The target is a DinB-like domain-containing protein from the Terrabacteria group.

Target sequence: MPINQVFAKAFARNLWIIEAQTAGLTHQDSLVQVPGMNCLNWVLGHLADYRDQVLTMLGETPALGEEGARYQRDSDPVPGDGPGVVSLERLLAVLKEGQVRISAALSALSDEALGAEETVNDRRLTLEDRLHFAYFHDTYHTGQTELLRAVAGKTDKVI

Starting minibinder sequence: MEVTLAELLRYQQVKNLEFQFTEFLKELSDDRKKNKELYKEMAEQLDEFKEFLKKFKKKFGIDD

A model of the two together, with the target as the first chain:
């Protein structure tokens, strides 16, 4: 399979896992606290915020947009509802809508575009390099959803 | 045989990474020659995930 299509399937598979792991959860379930880690609400907001960077790399507009500021790297934990906290329902809708656009943009991506270089923190990185890291990041945080589902009282194995 | 929440979280994250990178490399395999550098890098990362899981399972007596 061509690498652009492999990336499109890979990001879609992460969303499929997220949808399975969030099935039957409420917004309040997404706010359940676990000592020493961020709650599910923060994790999903952080995923959506970073997926906006993927959209931007692909020449697309952000899906979460300015609401992503609450969920940036090193942002405060989400201890409950409060300023800038996005509902679970909206976070899932943003991820779903964003994935349609990510898949379309990746499917249209040429080898020339994948090889395009940009300077990031004094390093020359191709678009492919940046997609690889974004996929690692997306997968890393997707992997947190299993425990965060369990702490909300949903111990069924959905995947 | 006591696993902290932090250890369980890390285990589940690396287990997901191992699964996802395995699927990624399977899907890329027909185009491996065109993507040699990425394939090699991700295969090395996958070996690191497998080694972590092996050590974790041995330390805590986990079969699956």
């Amino acid at each position: 399979m061509p690498i652009n299509q492999v990336f499109a399937k890979a990001f879609a598979r992460n969303l499929w896992i997220i949808e399975a792991q969030t099935a039957g959860l409420t917004h309040q379930d997404s706010l359940v606290q676990v000592p020493g880690m961020n709650c599910l609400n923060w994790v999903l907001g952080h995923l959506a915020d970073y997926r906006d960077q993927v959209l931007t790399m692909l020449g697309e507009t952000p899906a979460l947009g300015e609401e992503g500021a609450r969920y940036q790297r090193d942002s405060d934990p989400v201890p409950g509802d409060g300023p800038g906290v996005v509902s679970l329902e909206r976070l899932l809708a943003v991820l779903k809508e964003g994935q349609v656009r990510i898949s379309a943009a990746l499917s249209a991506l040429s080898d020339e575009a994948l090889g395009a270089e940009e300077t990031v923190n004094d390093r020359r990185l191709t678009l492919e390099d940046r997609l690889h890291f974004a996929y690692f990041h997306d997968t890393y945080h997707t992997g947190q959803t299993e425990l965060l589902r369990a702490v909300a009282g949903k111990t069924d194995k959905v995947i | 045989m006591e696993v902290t929440l932090a250890e369980l979280l890390r285990y589940q994250q690396v287990k997901n990474l191992e699964f996802q990178f395995t699927e990624f490399l399977k899907e890329l395999s027909d185009d491996r020659k065109k993507n040699k550098e990425l394939y090699k890098e991700m295969a090395e990362q996958l070996d690191e995930f497998k080694e972590f899981l092996k050590k974790f399972k041995k330390k805590f007596g986990i079969d699956d």

All structures and binding outcomes here are computational estimates, and none has been measured.

The first mutant is Q13→Y/M42→Q. In the binder's first helix, Q13 hydrogen-bonds to the backbone of target Y140 and touches G143 and Q144. In its second, M42 rests against target H132 and Y135. The pair is predicted to be severely damaging. Y13 loses the backbone bond and Q144, while Q42 bonds to H132 but leaves Y135. Either loss could be responsible.

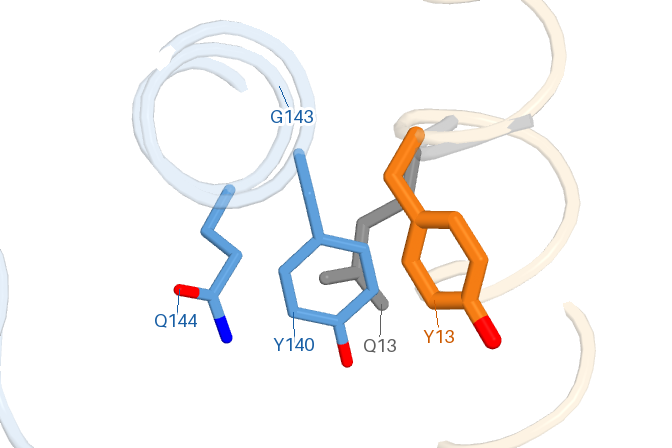
Q13→Y beside target Y140, G143 and Q144, with the old side chain gray, the new one orange and target residues blue. Throughout, dashed lines are the polar contacts of just the one model drawn; a bond that most other predictions lack is treated as absent in the text.

In N16→E/E27→T, the original asparagine bonds to the backbone of target T139, and the glutamate forms salt bridges with target K9 and R13. The modelled interaction gets much weaker. The bond and bridges disappear, and E16 lies against target T142 and G143, where a charge may be poorly accommodated.

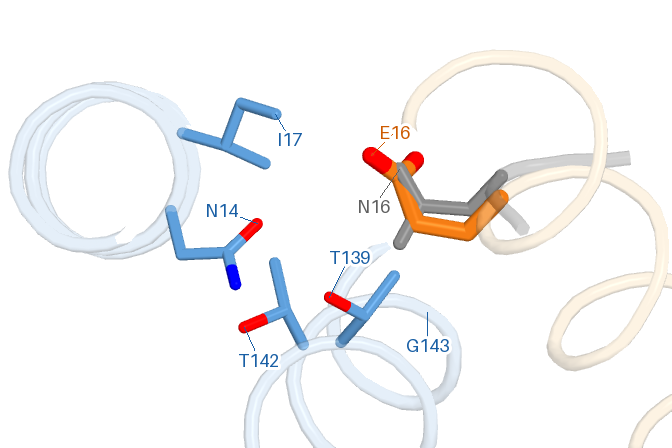
N16→E near target T139, T142 and G143.

L17→R/F21→Y alters a leucine touching target F136 and T139 and a phenylalanine touching Y135 and F136. It is predicted to be damaging. R17 bonds to the backbone of F136 and Y21 to target H132, but these gains may not repay the cost of placing a charge against an aromatic surface.

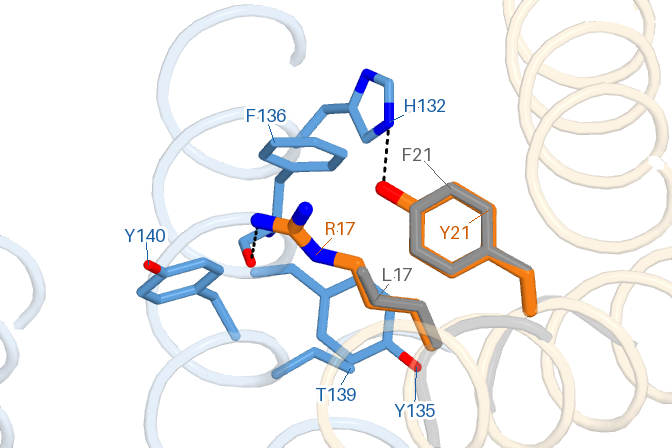
L17→R/F21→Y with target H132, Y135, F136 and T139.

F24→S/F49→L removes the binder rings at 24, which meets target I3, V6, F7, A10 and Y135, and at 49, which meets F136. The prediction is that this is tolerated, and the starting design remains the running best. S24 hydrogen-bonds to target R13 and Y135, perhaps offsetting the lost packing, while L49 makes no lasting contact.

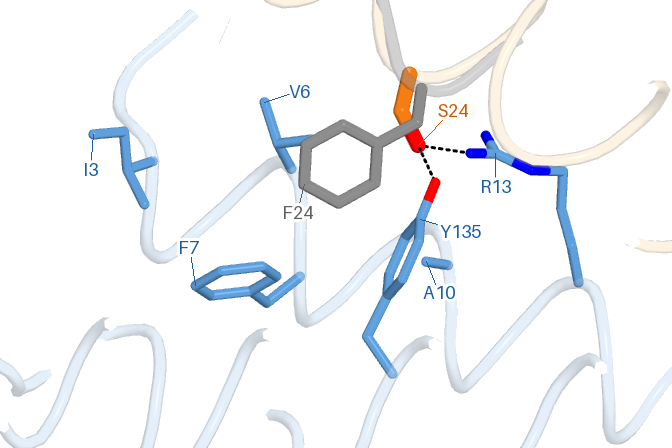
F24→S among target I3, V6, F7, A10, R13 and Y135.

Next comes E41→V/M42→R. Both original residues touch target H132, and M42 also reaches Y135. The modelled interaction weakens sharply. V41 loses touch with the target, and R42 bonds to H132 without reaching Y135. Both polar replacements of M42 make this trade, suggesting that its packing matters, though neither is tested alone.

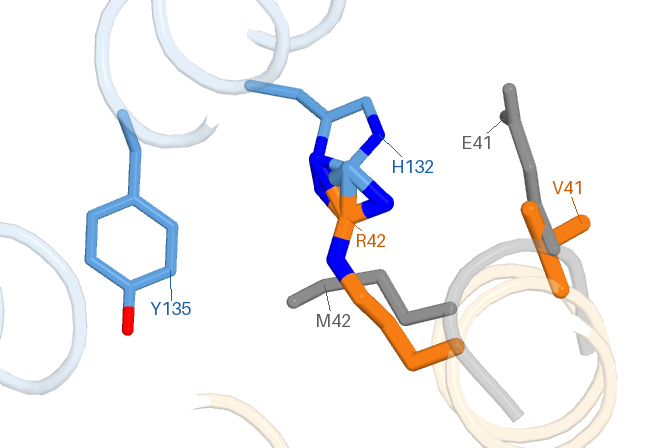
E41→V/M42→R beside target H132 and Y135.

N16→I/F21→Y replaces the asparagine bonded to the backbone of target T139 and the ring lying against Y135 and F136. It is predicted to be advantageous and becomes the running best, so both substitutions carry forward. I16 packs against target I17 and G143, while Y21 keeps Y135 and bonds to H132. Since Y21 also appears in a damaging mutant, nonpolar packing at 16 is a plausible explanation, but the contributions cannot be separated.

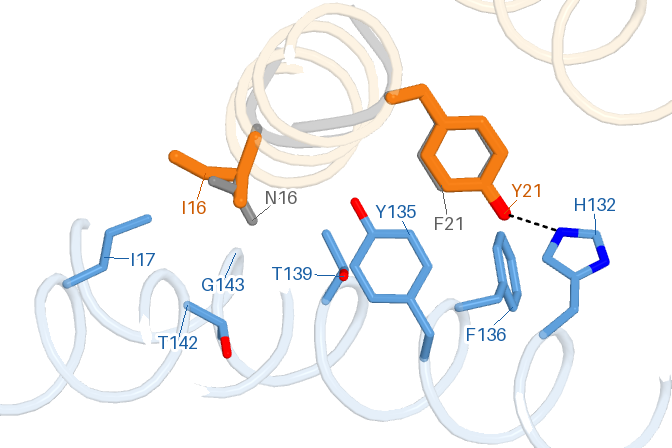
N16→I/F21→Y with target I17, H132, Y135 and G143.

L9→S/Q13→L/N35→W spans the first helix and the loop. Binder L9 touches target M37, Q144 and L147, Q13 bonds to the Y140 backbone, and N35 meets target I3 and E128. The modelled interaction gets far weaker. No reliable bound arrangement emerges, so new contacts cannot be read. Lost packing at 9 and lost hydrogen bonding at 13 are possible causes.

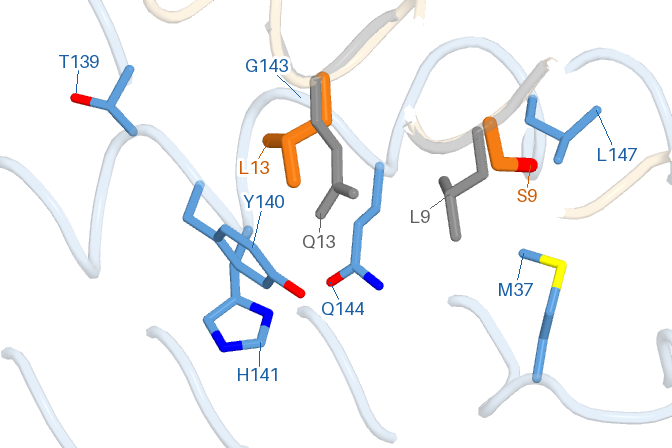
L9→S/Q13→L laid onto the earlier design's pose, near target M37, Y140, Q144 and L147.

Q12→K/Q20→D/Q45→K swaps glutamines for charged residues. Binder Q12 bonds to the backbone of target L147, Q20 to target A10, R13, N14 and Y135, and Q45 to target H132. The combination is predicted to be damaging. D20 gains a salt bridge with R13, but K12 loses its backbone bond and K45 has no stable contact. The lost bonds may outweigh the bridge.

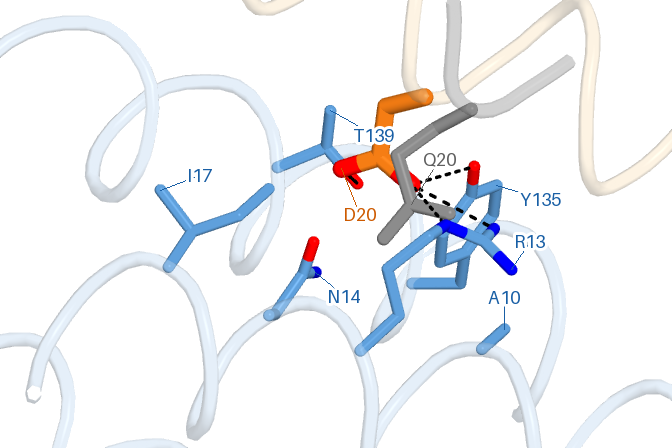
Q20→D among target R13, N14, Y135 and T139.

Q20→E/D31→E changes that same glutamine at 20, along with a loop aspartate bonded to the backbone of target M1. The modelled interaction is essentially unchanged, and neither substitution is kept. E20 forms a salt bridge with target R13 and a further bond to Y135 but gives up bonding to A10 and N14, possibly an even exchange. E31 rests on target M1 and P2.

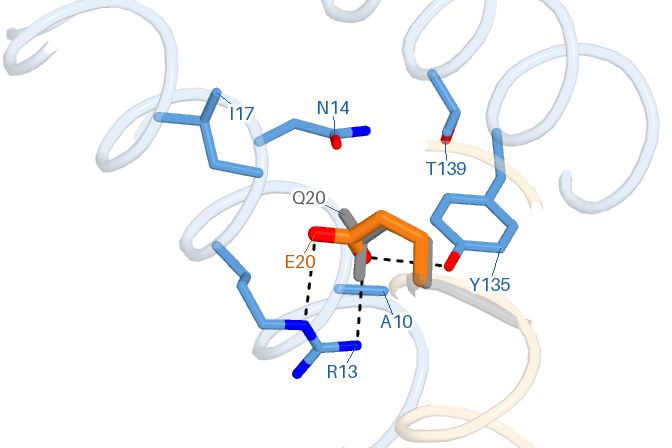
Q20→E with target A10, R13, N14 and Y135.

L9→Y/Q20→W/E27→W puts aromatics where the binder's leucine meets target M37 and L147, its glutamine bonds to R13 and N14, and its glutamate pairs with K9 and R13. This is predicted to be highly damaging. The binder cannot be placed with confidence, so crowding by the larger rings is only a guess at the cause.

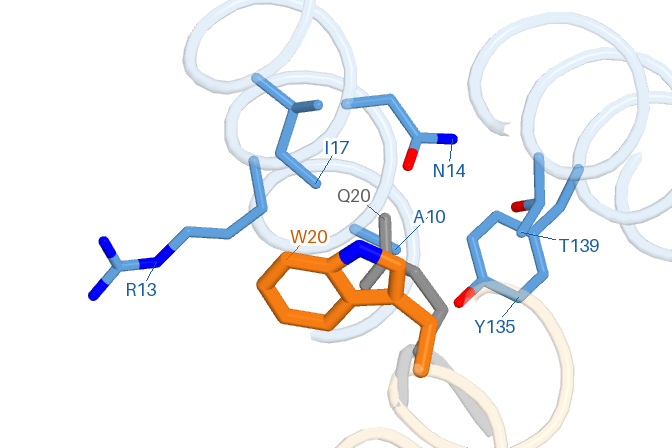
Q20→W near target R13, N14 and Y135.

In Q20→E/D47→K, the glutamine beside target R13 changes together with a second-helix aspartate that has no regular target contact. The pair is predicted to be tolerated, leaving the running best in place. E20 again bridges to R13, and K47 stays off the interface, supporting the idea of an even exchange at 20.

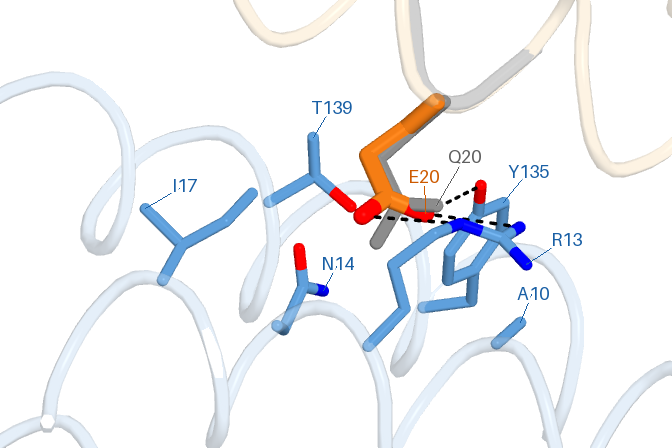
Q20→E beside target R13, Y135 and T139.

Q12→H/Q20→Y replaces the glutamine bonded to the backbone of target L147 and the one held among R13, N14 and Y135. A much weaker modelled interaction follows. H12 bonds to target E146 instead, and Y20 leans on target R13 and I17 without hydrogen bonds. As with tryptophan, a bulky ring seems ill-suited to this polar site.

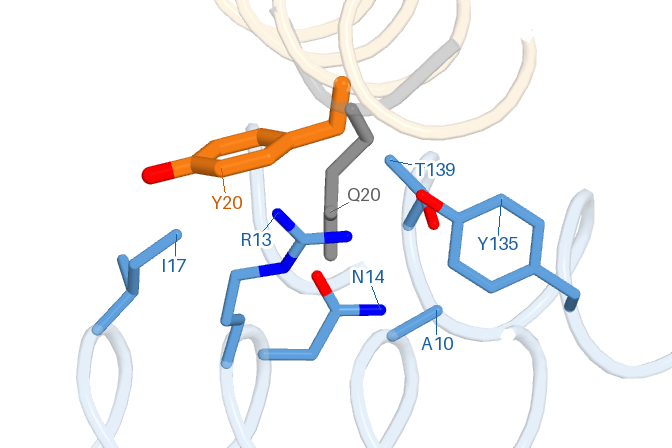
Q20→Y among target R13, N14, I17 and Y135.

L9→E/Q20→E/N35→H revisits the leucine on target M37, Q144 and L147, the glutamine at R13, and the loop asparagine at I3 and E128. The modelled interaction gets stronger, and all three substitutions enter the running best. E9 keeps the leucine's contacts and adds a hydrogen bond to Q144, E20 bridges to R13, and H35 packs against E128 while preserving the bond to it. Because E20 brought no clear gain earlier, the benefit probably involves position 9, position 35 or the combination.

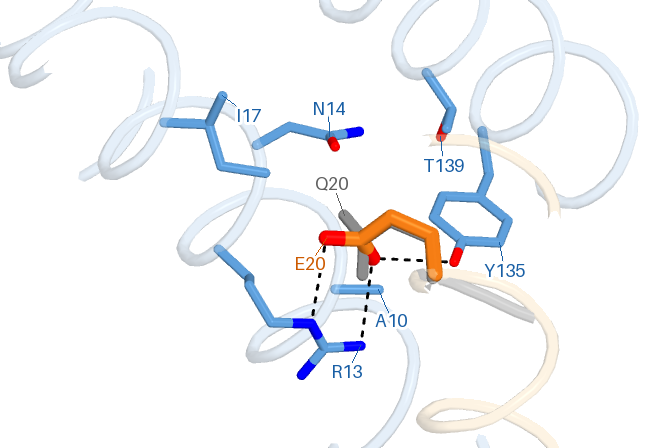
Q20→E surrounded by target R13, N14, Y135 and T139.

In L5→Y/E23→M/D31→E, the original leucine touches target V34 and L147, the glutamate touches R13, and the aspartate now only grazes the target's N-terminus. The mutant is predicted to be severely damaging. Y5 keeps only V34, M23 stays on R13, and E31 remains peripheral. Binder Q12 and Q13 lose their bonds to the target backbone, which may reflect a shift of the helix.

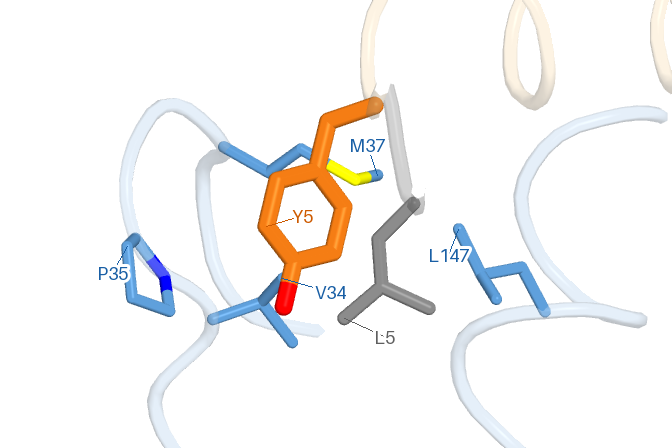
L5→Y near target V34, P35, M37 and L147.

E23→L/E27→S/L38→K alters the glutamate touching target R13, the one bridging to K9 and R13, and a second-helix leucine against target E128 and H132. The modelled interaction holds about level, and the running best stands. L23 still touches R13. S27 loses the salt bridges, but K38 forms one with target D129 and bonds to H132, which may compensate.

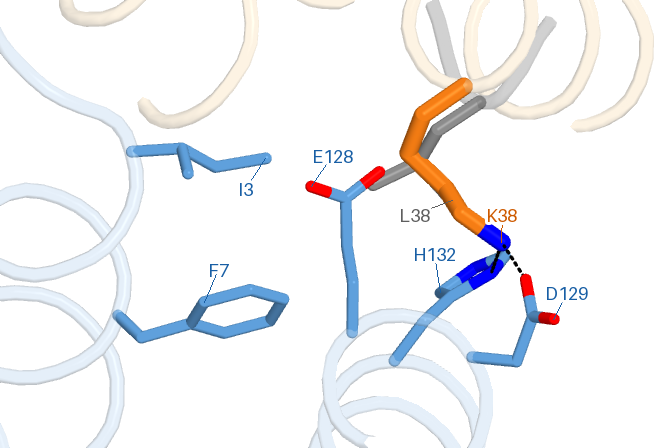
L38→K beside target E128, D129 and H132.

L5→Y/K57→R changes the leucine on target V34 and L147 and a second-helix lysine with no persistent target contact. It is predicted to be tolerated and is not carried forward. Y5 retains both partners, and R57 gains none. Tyrosine at 5 is therefore unlikely to explain the earlier damage by itself.

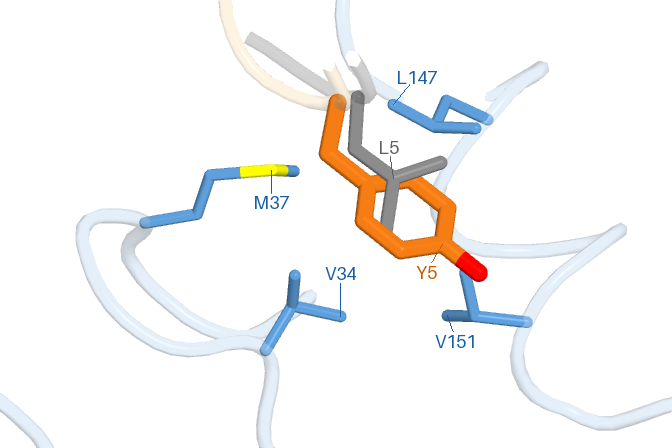
L5→Y with target V34, M37, L147 and V151.

The overall best design carries L9→E/N16→I/Q20→E/F21→Y/N35→H. Its interface is modelled with confidence, and its predicted interaction is stronger than that of the starting design.

Final sequence: MEVTLAELERYQQVKILEFEYTEFLKELSDDRKKHKELYKEMAEQLDEFKEFLKKFKKKFGIDD

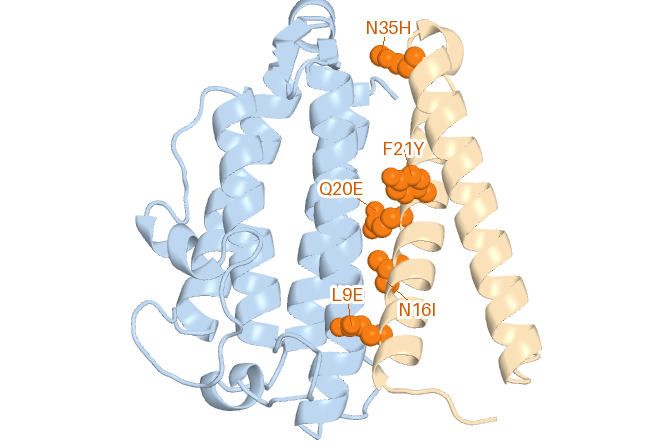
The final complex, with the target pale blue, the binder pale orange and side chains that differ from the start as orange spheres.

Against this target, the predictions favor a first helix that combines packing with well-placed hydrogen bonds. On the binder, that means isoleucine at 16 against target I17 and G143, leucine at 17 on F136, and tyrosine at 21 reaching H132 and Y135. Glutamines at 12 and 13 bond to the target backbone, glutamate at 9 engages Q144, and glutamine or glutamate at 20 suits target R13 and Y135. Beyond that helix, the predictions favor histidine at 35 beside target E128 and methionine at 42 against Y135. Binder positions 24 and 27 can shrink in mutants that gain other polar contacts.

The predictions disfavor mutants with large aromatics at binder position 20, glutamate at 16, arginine at 17, polar residues at 42, or replacements for the glutamines at 12 and 13. Every mutant combines substitutions, so each of these single-position preferences remains an inference.